# A nanobody interface with a YCII-related protein

The target is a bacterial YCII-related domain-containing protein.

Target sequence: MFVLILKYVASIEKIDELIPAHRQFLDKYYLRNKFICSGAQVPRTGGIILCNANDKEEVKQIIAEDPFYIFKVAKYDILEFIPSKYAPDFESFI

Starting nanobody (VHH), numbered sequentially along the chain: QVQLVESGGGLVQAGGSLRLSCAASGSTFNIDYMGWYRQAPGKERELVAAILSDTGRTYYADSVKGRFTISRDNAKNTVYLQMNSLKPEDTAVYYCAANVEDEKSNYWGQGTQVTVSS

The two are predicted to dock like this:
């Protein structure tokens, strides 16, 4: 399972102009059951995506489609972990 | 400083075509990408298509893929949006935008109206 950490490297104004395109990218991968949840960091310095792709190479292919990545307004860190303990209802995302 | 001038908007019937142009002038050598946004009444402004200056890579919103083509004439510092198979949903004000690295905001044209009647 993957935690994707986005760090904004452009102004909030430039980020906001790309948010509708970024949301369309998110919607695509929610529909494909790759994204579990996502949101802005607090304070708003980036975002977080919880993702269950098959492997790290698939994660990189997904990231390459994000307008935030394409237009270089955010950088991604990819953290992989093995969910060894979780709330009972979370099992459906593993 | 970058100035952007759009042209080519108008009224067209569904299934028709239009070609938008955006001429860039001023300090154009630092432009990272140019693109087209659109805004319909009551909707957010959305990126429709863009072309990256360094690679010429193109991007399209899913709603316009296969119908719209962005291109660039580097000699004229001009980008074009060829819009084919137009739908009433494409009705919007279309804005040219230029992104310059290290600047807070995009440069924007004044917009050109595209109206697609059924």
């Amino acid at each position: 399972m993957f935690v994707l950490i986005l760090k904004y490297v452009a102004s909030i104004e430039k980020i906001d102009e790309l948010i509708p395109a970024h949301r369309q990218f998110l919607d695509k991968y929610y529909l494909r059951n790759k994204f579990i949840c996502s949101g802005a960091q607090v304070p708003r310095t980036g975002g977080i995506i919880l993702c269950n792709a098959n492997d790290k190479e698939e994660v990189k292919q997904i990231i390459a489609e994000d307008p935030f990545y394409i237009f270089k307004v955010a950088k991604y860190d990819i953290l992989e972990f093995i969910p060894s303990k979780y709330a009972p209802d979370f099992e459906s995302f593993i | 400083q970058v100035q952007l001038v759009e042209s080519g908007g108008g009224l067209v019937q569904a299934g028709g075509s239009l070609r938008l142009s955006c001429a860039a002038s001023g300090s154009t050598f630092n432009i990272d990408y140019m693109g087209w946004y659109r805004q319909a009444p009551g909707k957010e402004r959305e990126l429709v298509a863009a072309i990256l200056s360094d690679t010429g890579r193109t991007y399209y919103a899913d709603s316009v893929k296969g119908r719209f083509t962005i291109s660039r004439d580097n000699a004229k510092n001009t980008v074009y949006l060829q819009m084919n198979s137009l739908k009433p949903e494409d009705t919007a004000v279309y804005y040219c935008a230029a992104n310059v690295e290290d600047e807070k905001s995009n440069y924007w044209g004044q917009g050109t109206q595209v109206t697609v009647s059924s």

All structures and binding outcomes here are computed predictions, not measurements.

## The CDR2 face

Predicted binding affinity following Y59W turns out higher than that of the starting design. The binder's Tyr59, in CDR2, lies against the target's Pro67, Ile70 and Phe71. Tryptophan keeps Pro67 and Phe71 and trades Ile70 for Ala21, while the binder's Asp62 gains hydrogen bonds to the target's Gln24. The broader ring plausibly suits this nonpolar patch, and the candidate becomes the baseline.

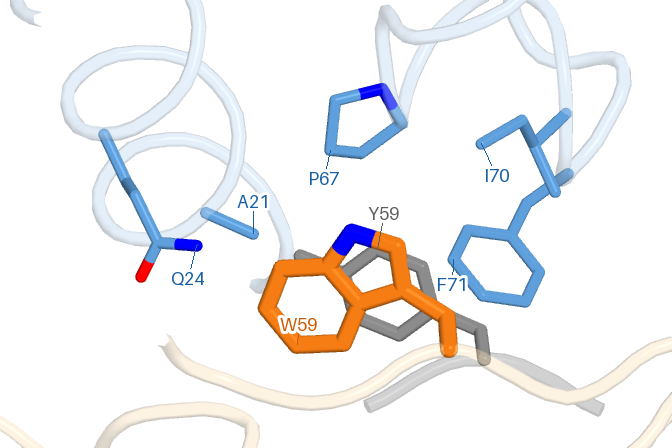
Y59W near the target's Ala21, Gln24, Pro67, Ile70 and Phe71, with the old side chain gray, the new one orange and target residues blue. Throughout, dashed lines are the polar contacts of just the one model drawn; the description keeps to bonds found in a majority of the models.

In the presence of D54W, modelled binding appears diminished. The binder's Asp54, also in CDR2, forms a salt bridge with the target's Lys72, whereas tryptophan finds no lasting partner. The edit seems to give up a charge pair without burying any nonpolar surface in return. Asp54 stays.

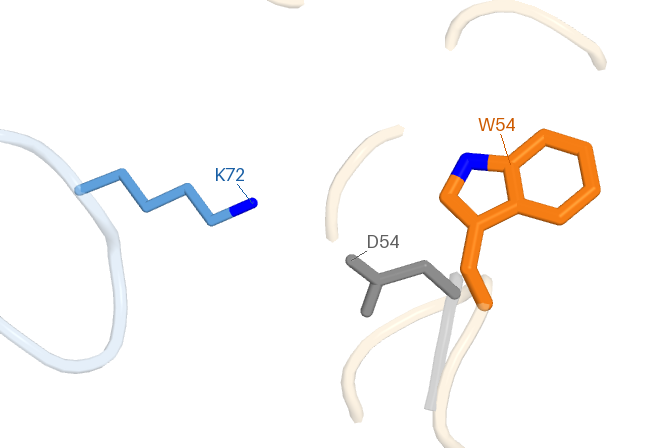
D54W and the target's Lys72.

## Positions 104, 106 and 52

As a variant of the baseline, K104H+N106H is predicted to be a much weaker binder. Both positions lie in CDR3. His104 preserves the backbone hydrogen bond from Lys104 to the target's Ser11 and adds a hydrogen bond to its Glu13. His106 rests against the target's Lys14 and Glu17, which Asn106 only grazes. These added contacts do not explain the decline, and neither edit can be blamed individually. Both are discarded.

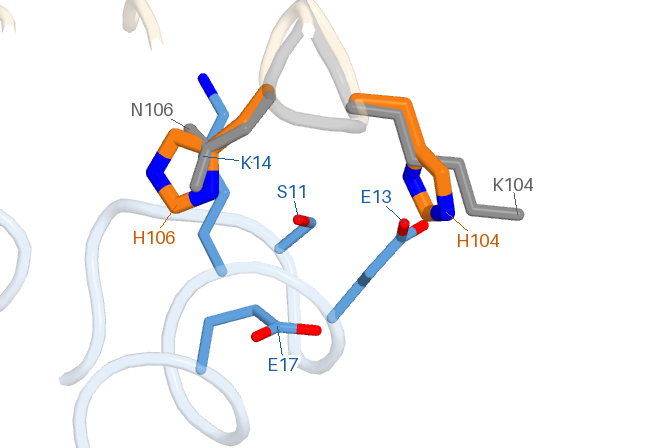
K104H+N106H beside the target's Ser11, Glu13, Lys14 and Glu17.

The L52M form of the binder is expected to grip the target far less tightly. Leu52, in CDR2, touches the target's Phe71, and methionine extends that contact to Ile70 and Lys72. The binder's Tyr37, Trp59 and Tyr60 also gain contacts, but its Leu47 leaves Phe71 and its Glu44 loses a salt bridge to the target's Arg23. The flexible side chain may shift how the whole nanobody sits, at a net cost. Leu52 is kept.

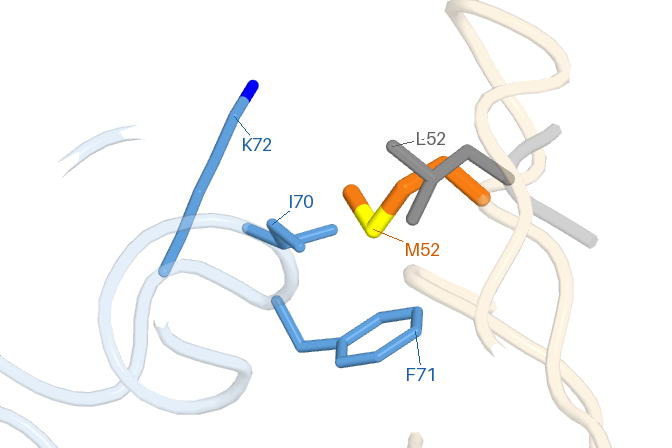
L52M with the target's Ile70, Phe71 and Lys72.

The modelled interaction between the target and the L52Y variant suffers severely. Where the binder's Leu52 meets the target's Phe71, tyrosine brings a rigid ring tipped with a hydroxyl group. The complex can no longer be placed reliably, so no new contacts are available to show whether bulk or polarity is the problem. The baseline is unchanged.

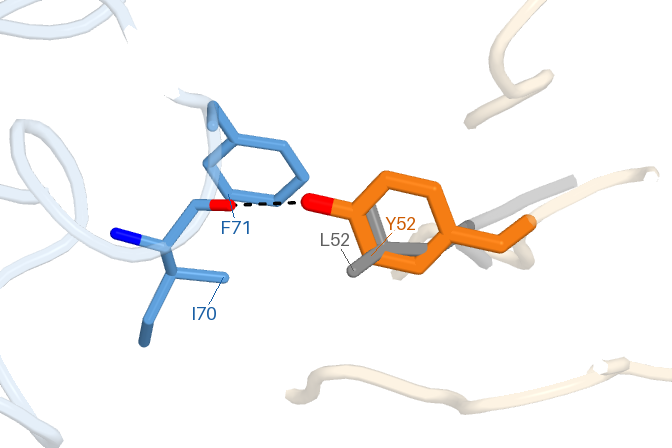
L52Y near the target's Ile70 and Phe71.

Computed affinity following L52F+K104E turns out higher. The binder's Phe52 covers the target's Ile70 as well as Phe71, and Trp59 regains Ile70. In CDR3, Glu104 keeps the backbone hydrogen bond to the target's Ser11 and now also nestles against it. The gain comes even though the binder's Asp54 loses its salt bridge and Arg57 loses its hold on the target's Ala64 and Ile70.

Fuller nonpolar coverage is a reasonable explanation, but the two edits cannot be separated. Since a ring evidently fits at position 52, tyrosine's difficulty probably lies in its hydroxyl. Both edits enter the baseline.

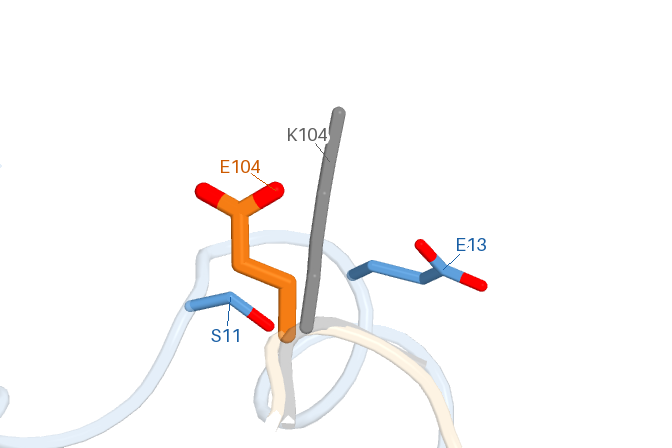
K104E beside the target's Ser11 and Glu13.

## Around the target's Lys14 and Phe71

With N99Y present, predicted binding appears greatly diminished. Asn99, in CDR3, makes a hydrogen bond to the target's Lys14, while tyrosine merely leans against it. The binder's Tyr33 and Tyr37 pick up hydrogen bonds to that lysine, but the backbone of Val100 and Glu103 lets go of it, and Glu46 leaves the target's Pro20. The large ring probably disrupts a polar site that the small amide helps to organize. Asn99 is retained.

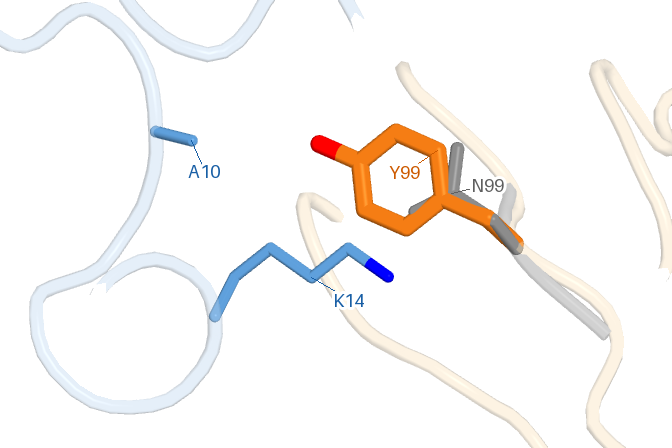
N99Y with the target's Ala10 and Lys14.

Set against the baseline, W59R is a much weaker binder in the prediction. The binder's Trp59 now spans the target's Ala21, Pro67, Ile70 and Phe71, and with arginine no dependable binding geometry emerges. A flexible, charged side chain is presumably a poor substitute for a flat ring on four nonpolar residues. Trp59 stays.

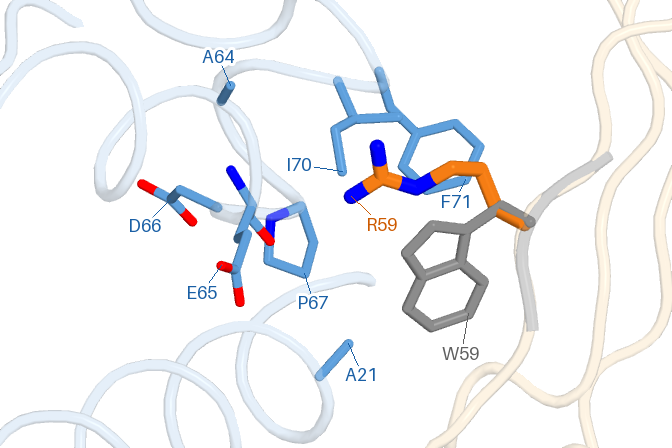
W59R laid onto the earlier design's pose, near the target's Ala21, Pro67, Ile70 and Phe71.

The F52Y+V100L form is predicted to hold the target far less tightly. In the baseline, the binder's Phe52 covers the target's Ile70 and Phe71, and Val100 in CDR3 bonds to the target's Lys14 through its backbone. The candidate has no well-defined placement. The outcome echoes L52Y and fits an unwelcome hydroxyl at position 52, although Leu100 may also contribute. Neither edit is adopted.

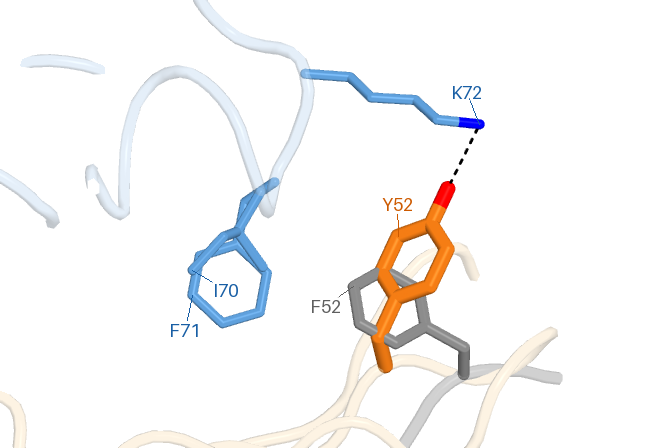
F52Y beside the target's Ile70, Phe71 and Lys72.

The computed interaction with the N106D variant suffers badly. In this baseline the binder's Asn106 forms a hydrogen bond with the target's Glu17. Aspartate is nearly the same shape but cannot donate that bond, and it only brushes the target's Lys14. The binder's Val100 and Ser105 also lose their hydrogen bonds, to Lys14 and Glu13, while Asp62 gains a contact with the target's Gln24. Repulsion from Glu17 likely unsettles CDR3, and the edit is dropped.

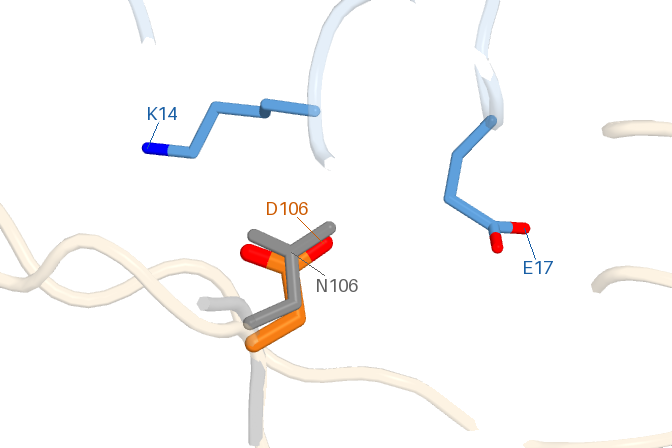
N106D with the target's Lys14 and Glu17.

Predicted affinity following Y33I turns out far lower. Tyr33, in CDR1, is one of several binder residues surrounding the target's Phe71, and with isoleucine the predicted arrangement of the two proteins becomes uncertain. Nonpolar character alone seems insufficient here, perhaps because a shorter, branched side chain lacks the ring's reach and flat face. Tyr33 remains.

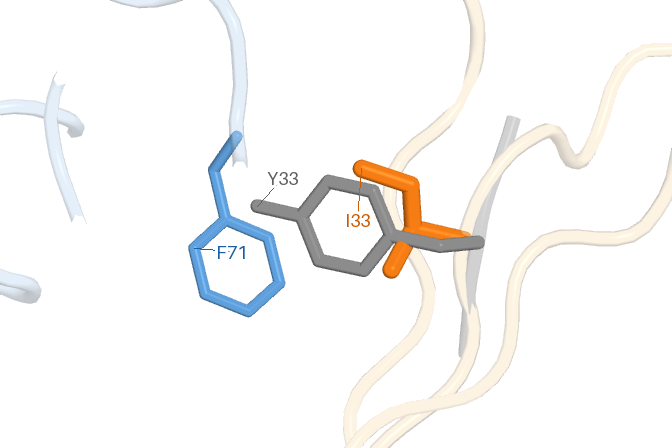
Y33I and the target's Phe71.

In the presence of W59K+V100Q, modelled binding appears sharply diminished. The candidate replaces the binder's ring on the target's Ala21, Pro67, Ile70 and Phe71, and changes a residue whose backbone holds the target's Lys14. No trustworthy complex results. Lysine may share arginine's mismatch with the nonpolar patch, but its effect cannot be separated from that of Gln100. The baseline stands.

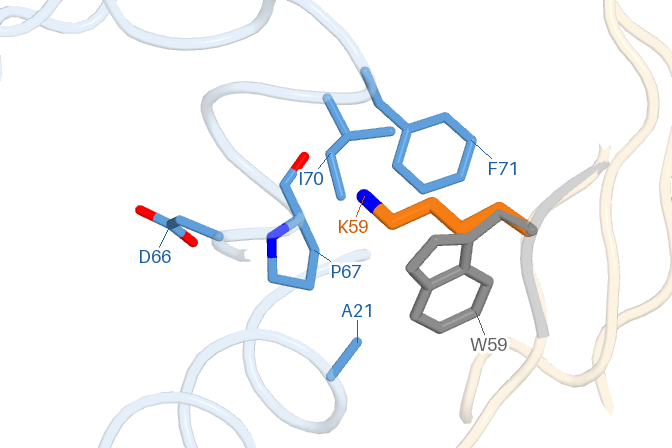
W59K laid onto the earlier design's pose, near the target's Ala21, Asp66, Pro67, Ile70 and Phe71.

## CDR3 along the target's helix

As a variant of the baseline, V100W is expected to be a weaker binder. Like valine, the binder's Trp100 makes a backbone hydrogen bond to the target's Lys14, and its large ring adds no contact. The contacts therefore leave the decline unexplained, though extra bulk could strain the loop. Val100 is kept.

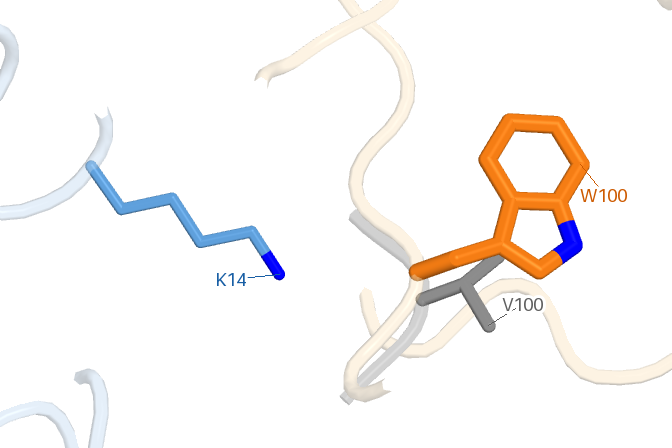
V100W beside the target's Lys14.

The N106R form of the binder is predicted to grip the target more tightly. Asn106 offers a hydrogen bond to the target's Glu17, and arginine turns this into a salt bridge. It also bonds to the backbone of the target's Lys14 and lies along Lys14 and Leu18, while the binder's Glu104 keeps only its backbone bond to Ser11. A long side chain with a positive, hydrogen-donating tip seems well matched to this helix, in keeping with the opposite result for aspartate. The candidate becomes the baseline.

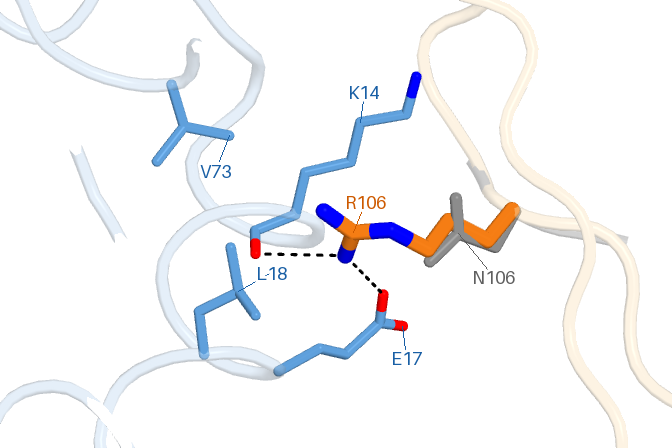
N106R with the target's Lys14, Glu17, Leu18 and Val73.

The modelled interaction between the target and the R106W variant suffers greatly. The binder's Trp106 still touches the target's Lys14, Glu17 and Leu18, but arginine's salt bridge and its hydrogen bond to the target backbone are gone. New bonds to Glu17 from the framework residues Tyr37 and Arg45 do not make up the difference. This suggests that polar pairing matters more at position 106 than covering the surface. Arg106 stays.

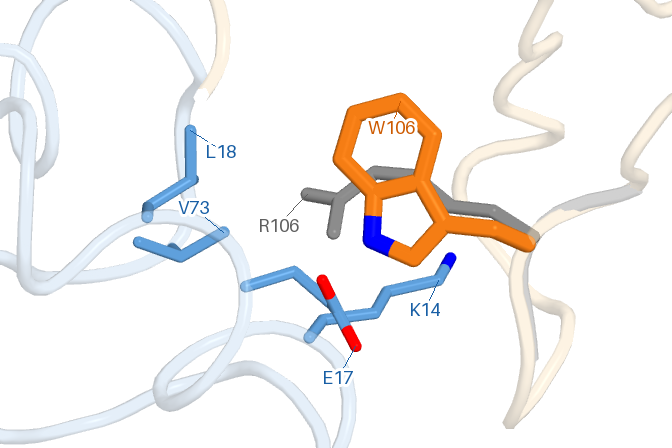
R106W with the target's Lys14, Glu17, Leu18 and Val73.

Computed affinity following S105R turns out essentially unchanged. The binder's Ser105 makes a hydrogen bond to the target's Glu13, and arginine lies against the same residue and forms a salt bridge. The charge pair may only repay the cost of removing water and ordering a long side chain. The baseline keeps Ser105.

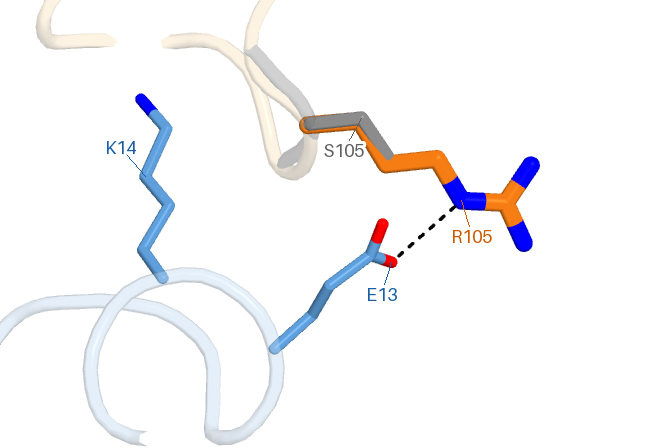
S105R beside the target's Glu13 and Lys14.

With S105Y+R106N, predicted binding appears diminished. The binder's Tyr105 touches the target's Glu13 without serine's hydrogen bond, and Asn106 offers just a hydrogen bond to Glu17 in place of arginine's wider hold. The binder's Glu104 also comes close to the like-charged Glu13. Undoing N106R probably accounts for some of the loss, leaving tyrosine's share uncertain. Neither edit is kept.

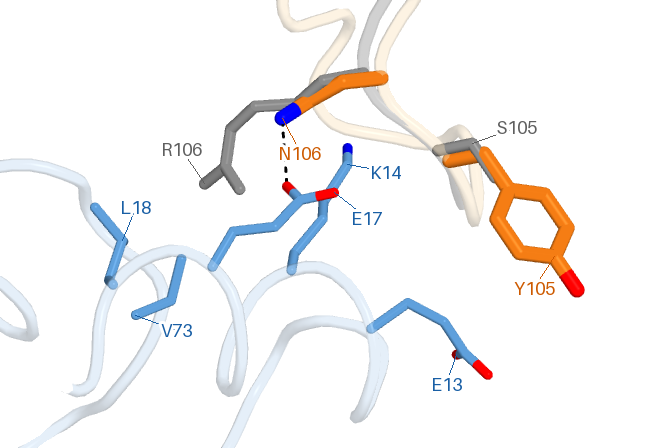
S105Y+R106N near the target's Glu13, Lys14, Glu17, Leu18 and Val73.

## The whole interface

The best design carries L52F+Y59W+K104E+N106R. It is predicted to bind far better than the starting nanobody, and its interface is modelled with confidence.

Final sequence: QVQLVESGGGLVQAGGSLRLSCAASGSTFNIDYMGWYRQAPGKERELVAAIFSDTGRTWYADSVKGRFTISRDNAKNTVYLQMNSLKPEDTAVYYCAANVEDEESRYWGQGTQVTVSS

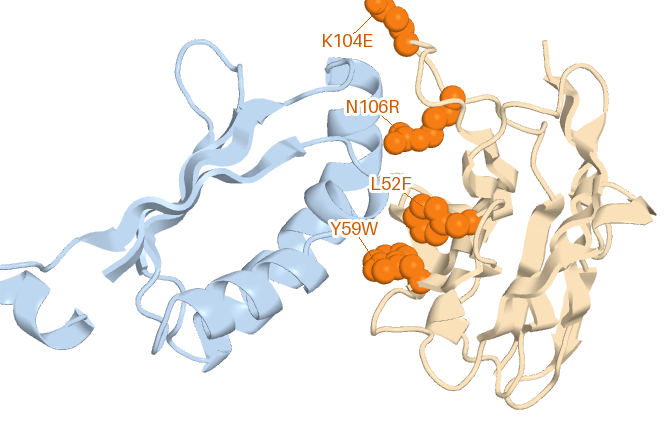
The final complex, with the target pale blue, the binder pale orange and the side chains that differ from the start as orange spheres.

On the target's nonpolar patch of Ala21, Pro67, Ile70 and Phe71, the predictions favor aromatic binder residues: Tyr33, Trp59 and Phe52, supported by Leu47 and Ala50. Phe52 is supported only as part of a pair with Glu104. Positive charge at 59, tyrosine or methionine at 52, and isoleucine at 33 are all disfavored.

Along the target's Ser11 to Leu18, the predictions favor well-placed polar groups. The binder's Asn99 and the backbone of Val100 and Glu103 hold Lys14, while Arg106 pairs with Glu17 and reaches Leu18. Serine and arginine serve about equally at 105, opposite Glu13. The framework completes the site, with Tyr37 and Trp108 on the target's Glu17, Glu44 on Pro20 and Arg23, and Glu46 on Gln24. The changes to avoid are an acid at binder position 106 and bulky rings at 54, 99, 100 or 106, where added size is predicted to weaken binding.